Biochemist: The target is a cyclin from fabids: MRTMADNGMDFQIETDSLLGLSESGKLTPDSPRVLSILSSVLERSVQKNEKLLKKLKKKDTITIFHGSRAPTMSIGRYIDRILKYTCCGTPSLVVSYIYIERYLQKIDAYLTSLNVHRLLITSIMVAAKFTDAGCYNNSFYAKVGGVSTTEMNRMEIEFLFSLDFRLYVTADVFRAHRLQLEKEGLGENQTDLRAANKTRTKCLPQIAAYTCRAI

The starting minibinder is: MDLLDRLEEKIDKEDSSSRSSSSYRSRFFRILREIAKWARKAASSSSSSEKKKARRIAKKAEKAIENF

Predicted structure:
């Protein structure tokens, strides 16, 4: 699948093809299913990691993404907030997940309730800028994420530095991660986040106040 | 300062010399321009810590261009 159309549109065109089942169900491009799956996967990962760190009595690697305490807003509501204000689509969510995974592996750190929110807003912003969805400046993303613009800029720099600016995601890598997310989401048969993710098809014009505390 | 000037020139040269600008290449250099502006601001700080950070960012950005 290495045509000229694939070079600049890998995420959008390939994603639609890979999600053929979802489209047969008449789902919108901003399918609530992907949001609910990602939220569930991240929540399970956080819970698993926090249990593991406690069991091993192992100190977490503290980064700029860590807050002093877990935010009160759930992961799912935070992602929903970001999508409502930025109009990011499914490809940006999957790419942001890939970036978070690469980041954590690079610095040998765990996803926890103390860092997941700031990692989400940062990775989604970077993914949006790189996938043609980003038409907002950093101050806008900062407001959506509940951080200062100064914090947003520093998190962006740290994130990009840690990733060595390697932002490209091949269609194969994207598809593999998308399938992995779906597999893990099916394992959560009892968790239904669709009710919490009923969003309008239009971005909200005014951003509701929120503060995501830092350490 | 020489490092930041070199980085900015390299970004301008690579961005303008593209034979066929893919969206990936264009977005990559747009992000690098944002980083270069930030590094320039940090380098003008009186803080040696900020200047060192600016140098490290600039060198990594240059390496990213070379490996592109």

Structural biologist: Every structure and binding outcome here is computed, and none has been measured.

Biochemist: The first design is R25->F + W38->R, in binder helix 2. R25 has no lasting target contact, and W38 rests against the target's I157. Does this hurt or help binding?

Structural biologist: It hurts, by prediction. The binder shifts, and its I57 leaves the target's I157 and F161. R38 forms a salt bridge with target E156 and a hydrogen bond with N153, but sits near the positive K129. F25 finds no partner. The starting design remains our template, the best so far.

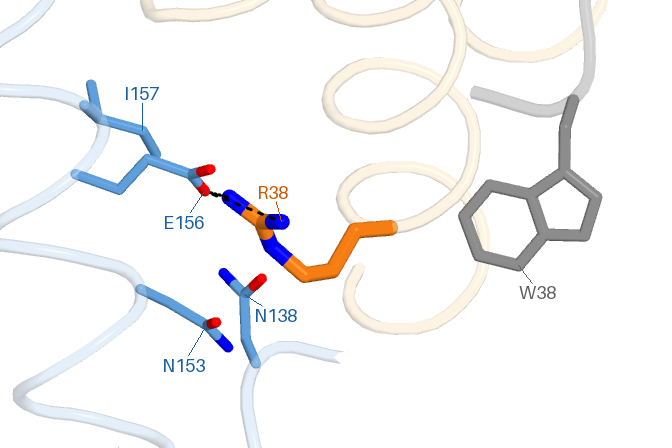
W38->R near target N153, E156 and I157, with the old side chain gray, the new one orange and target residues blue. Here and below, any dashes link polar atoms that lie close in one sampled model; the text follows the consensus of the predictions, so the two can differ.

Biochemist: S21->P changes a binder loop residue with no settled target contact. Better binder, worse or equivalent?

Structural biologist: Much worse, as modelled, with no reliable placement on the target. Contacts don't explain this, though proline may restrict the loop leading into helix 2.

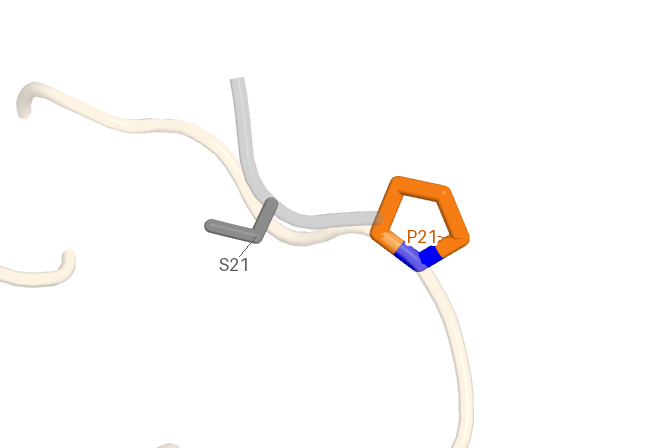
S21->P, overlaid on the template's pose.

Biochemist: Take K60->L + A61->F, in helix 3. Both touch target F165. K60 also lies against F161, hydrogen-bonds to its backbone and pairs with D164, though it is near the positive K106. Does the binder hold more or less avidly?

Structural biologist: Far less avidly, the prediction suggests, and its position becomes uncertain. Leucine cannot make lysine's polar bonds, and phenylalanine may crowd F165. Either could be responsible.

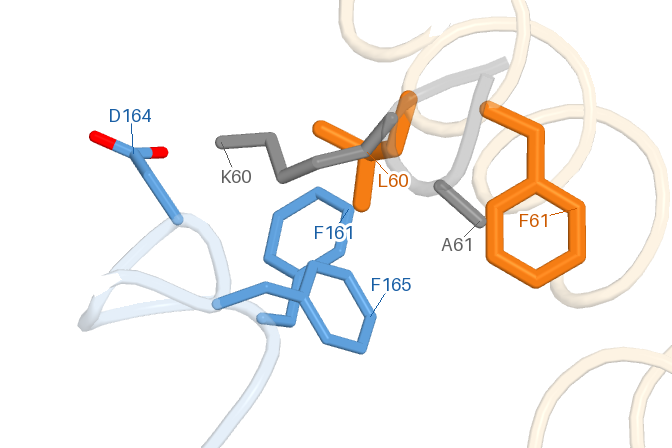
K60->L + A61->F, overlaid on the template's pose beside target F161, D164 and F165.

Biochemist: What is the expected effect of W38->R alone, replacing the ring that meets target I157?

Structural biologist: Essentially none is expected, so the template stays. R38 touches the target's N153 and pairs with E156, still near K129, while binder I35 loses F165 and K60 loses its backbone hydrogen bond. Gains and losses seem to cancel, which points to R25->F as the liability in the first design, at least alongside R38.

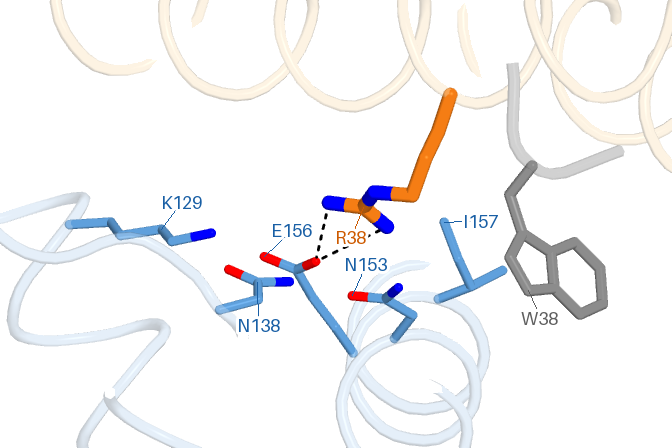
W38->R among target K129, N153, E156 and I157.

Biochemist: Binder F28, in helix 2, only grazes the target's F130 and F165. Is F28->Y likely to make it stickier?

Structural biologist: No, it is predicted to be far less sticky, with no dependable binding arrangement. The added hydroxyl may be hard to accommodate in such oily surroundings.

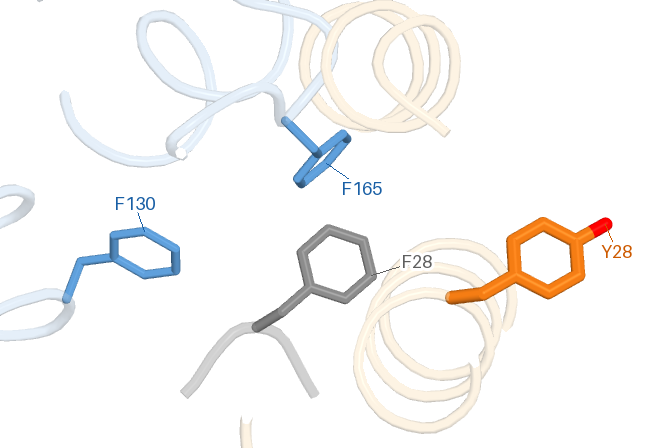
F28->Y, overlaid on the template's pose near target F130 and F165.

Biochemist: One turn along, binder L32 leans on target F165. Does L32->Y undermine what the template does well?

Structural biologist: Yes, it severely undermines predicted binding, leaving no trustworthy complex. I suspect the aromatic ring is too large for the space leucine fills.

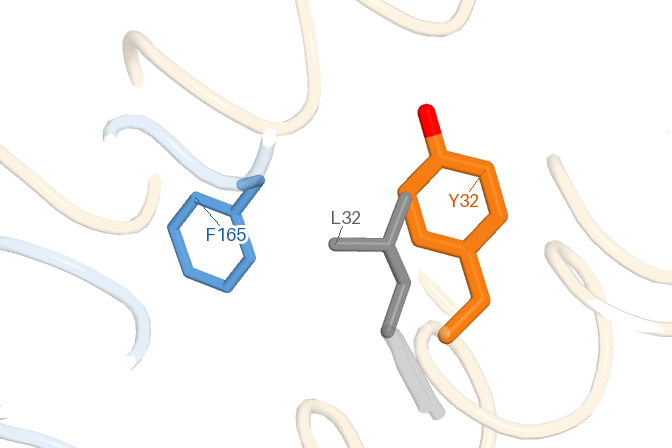
L32->Y beside target F165.

Biochemist: In helix 3, E50 just brushes target R154, and N67 has no regular partner. Would E50->D + N67->K hurt or help?

Structural biologist: It hurts predicted binding badly, and the binder has no clear placement. Aspartate has less reach toward R154, and lysine brings positive charge near the target's R166. Both are plausible causes, but this design cannot separate them.

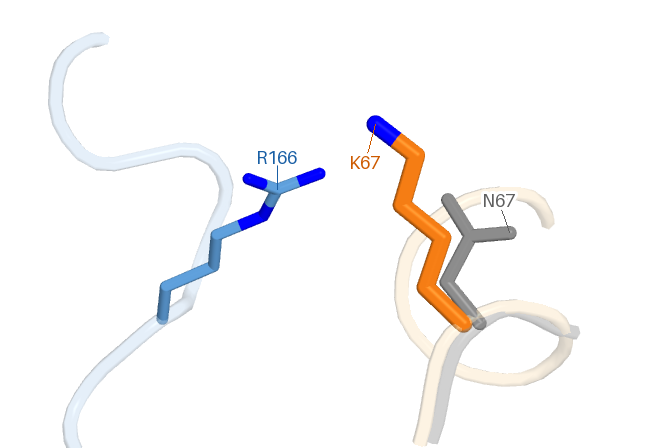
N67->K, overlaid on the template's pose near target R166.

Biochemist: Consider S20->P + L32->F + E34->Q + A64->V. Binder S20 is a loop residue without a steady contact, L32 and A64 touch target F165, and E34 pairs with K129 while lying near the negative E156. Better, worse or equivalent?

Structural biologist: A far worse binder, computationally, with no credible docking. The design stiffens the loop, removes a salt bridge and adds bulk at F165. An aromatic at 32 again accompanies a large drop, but no single change can be blamed.

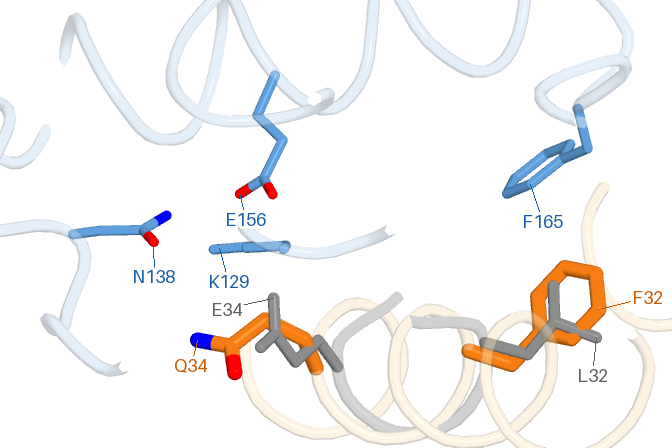
E34->Q and L32->F near target K129, E156 and F165.

Biochemist: With F28->Y + A61->R, we replace a light contact with target F130 and F165, and an alanine against F165. More or less avid?

Structural biologist: Much less avid, it seems from the model, which cannot place the binder convincingly. F28->Y did that by itself, so we learn only that arginine at 61 doesn't rescue it.

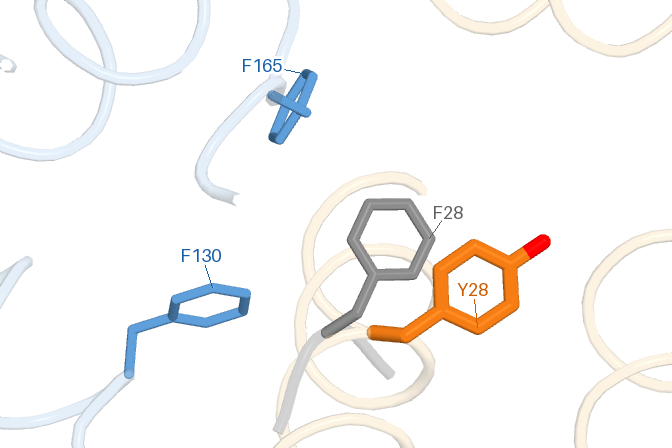
F28->Y, overlaid on the template's pose beside target F130 and F165.

Biochemist: What should I expect from Y24->I + I35->Y + R56->Y + K60->D? Binder Y24 meets target F130 and Y168, and I35 covers I157, L160 and F165. R56 skims F161, while K60 bonds to F161 and D164.

Structural biologist: It is expected to diminish binding sharply, and no reliable complex emerges. Aspartate at 60 would face the target's negative D164, and tyrosine at 35 may overfill a hydrophobic contact. Their shares, and those of the other changes, are unresolved.

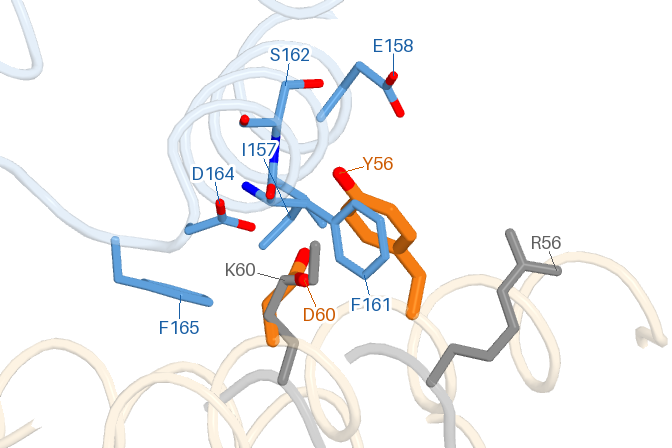
K60->D and R56->Y, overlaid on the template's pose near target E158, F161 and D164.

Biochemist: Is W38->R + K53->Y likely to be stickier? W38 touches target I157, while K53, in helix 3, has no persistent contact.

Structural biologist: Yes, it is predicted to be stickier, and it becomes the template. The binder shifts, Y53 lies against the target's R154, and R38 pairs with E156 and hydrogen-bonds to N153, including its backbone. Since W38->R alone was neutral, Y53 probably supplies the gain in this pairing, its ring offering a broad surface to the target's arginine.

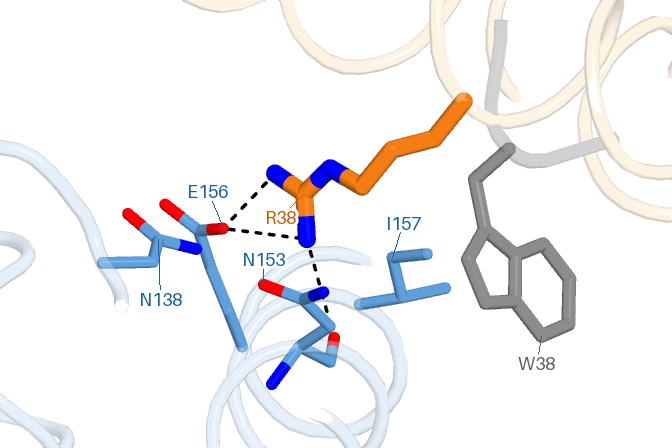
W38->R beside target N153, E156 and I157.

Biochemist: Does Y24->L + S26->G + A39->L + I57->V undermine that template? Binder Y24 contacts target F130 and Y168, and I57 contacts I157 and F161. S26 and A39, in helix 2, have no stable partners.

Structural biologist: No, it builds on it in the prediction, and all four changes carry forward. L24 and V57 keep their predecessors' partners, L39 grazes target I157, and G26 stays unengaged. As the binder shifts, its A61 gains F161, while R27 loses touch with T131 and D132, and I35 with L160. Smaller hydrophobic residues may let the helices settle better, but the contacts single out no cause.

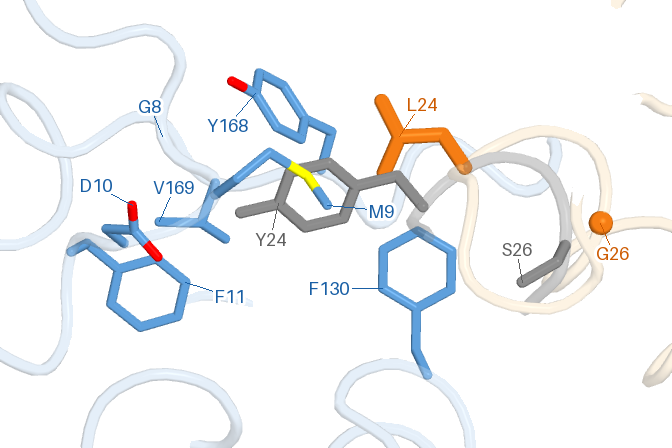
Y24->L and S26->G, with the target's M9, F11, F130 and Y168.

Biochemist: Binder N67, at the end of helix 3, has no consistent contact. Does N67->E hurt or help?

Structural biologist: It helps predicted binding, giving us a new template. E67 forms a salt bridge with target R166. The binder shifts again: its R27 hydrogen-bonds to the backbone of T131 and I35 meets E156 and L160, although R30 loses a backbone bond to K129 and A61 leaves F161. Charge complementarity is the likely reason, consistent with the drop in the design carrying lysine here.

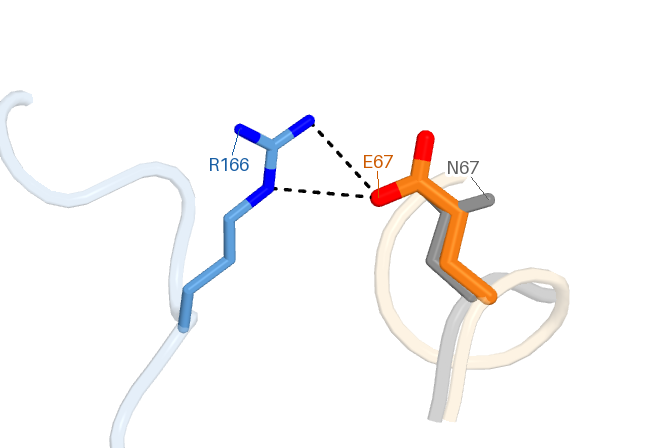
N67->E beside target R166.

Biochemist: In this template, Y53 lies against target R154 and I157 and hydrogen-bonds to R154 and E158. K60 touches F161 and F165, bonds to the F161 backbone and pairs with D164. Is Y53->Q + K60->W better, worse or equivalent?

Structural biologist: Far worse, as computed, with the binding position left in doubt. Glutamine gives up the ring, and tryptophan cannot form the salt bridge. Every replacement of K60 has come with a large loss, though always alongside other changes.

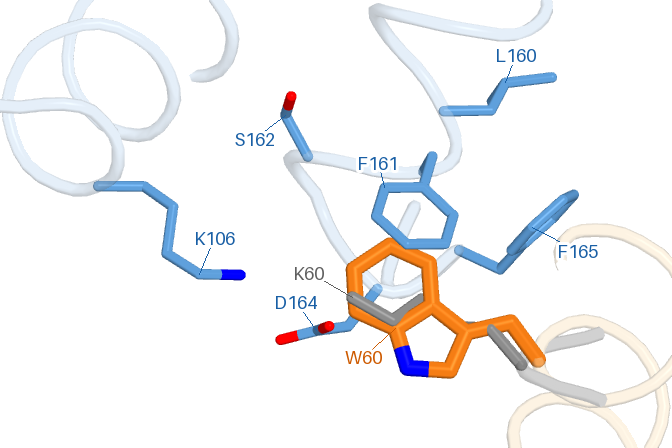
K60->W near target K106, F161, D164 and F165.

Biochemist: Binder I31, in helix 2, rests on target K129 and F130, and L39 lightly touches I157. After I31->L + L39->H, is binding more or less avid?

Structural biologist: Far less avid, the model indicates. L31 keeps K129 but trades F130 for F165, and H39 settles against I157. Binder R56 gains a salt bridge with E158, while E50 loses its bridge with R154 and I35 leaves E156 and L160. Isoleucine's shape may suit F130 better, or histidine may disturb the nearby fit.

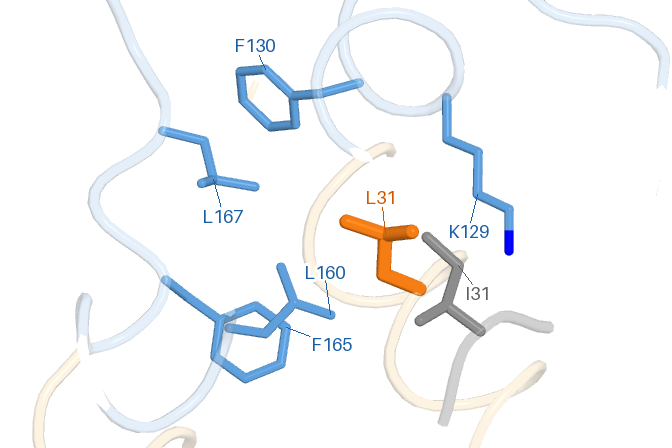
I31->L among target K129, F130, L160 and F165.

Biochemist: Which design is best overall?

Structural biologist: The template carrying Y24->L + S26->G + W38->R + A39->L + K53->Y + I57->V + N67->E. It is predicted to bind far better than the start, with a confidently modelled interface.

Its sequence is: MDLLDRLEEKIDKEDSSSRSSSSLRGRFFRILREIAKRLRKAASSSSSSEKKYARRVAKKAEKAIEEF

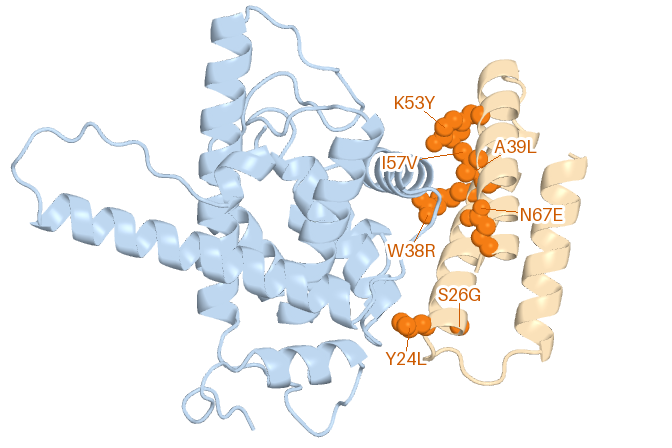
The whole final complex, with the target pale blue, the binder pale orange and side chains that differ from the start as orange spheres.

Biochemist: What does this target want from a binder?

Structural biologist: The predictions favor a closely fitted hydrophobic center over the target's F130, I157, L160 and F165. Binder L24 and I31 cover F130, I35 covers I157 and L160, and F28, L32, V57, A61 and A64 gather around F165. These positions appear to need nonpolar side chains of about their present size.

Around that center, they favor matched polar partners, binder residue first: R27 with the F130 and T131 backbone, R38 with N153 and E156, E50 with R154, Y53 with R154 and E158, K60 with D164 and the F161 backbone, and E67 with R166.

They argue against tyrosine at binder positions 28 or 32 and proline at 21. Less certainly, because these came with other changes, they also discourage phenylalanine at 25, bulk at 35, 61 or 64, replacing I31 or K60, and positive charge at 67.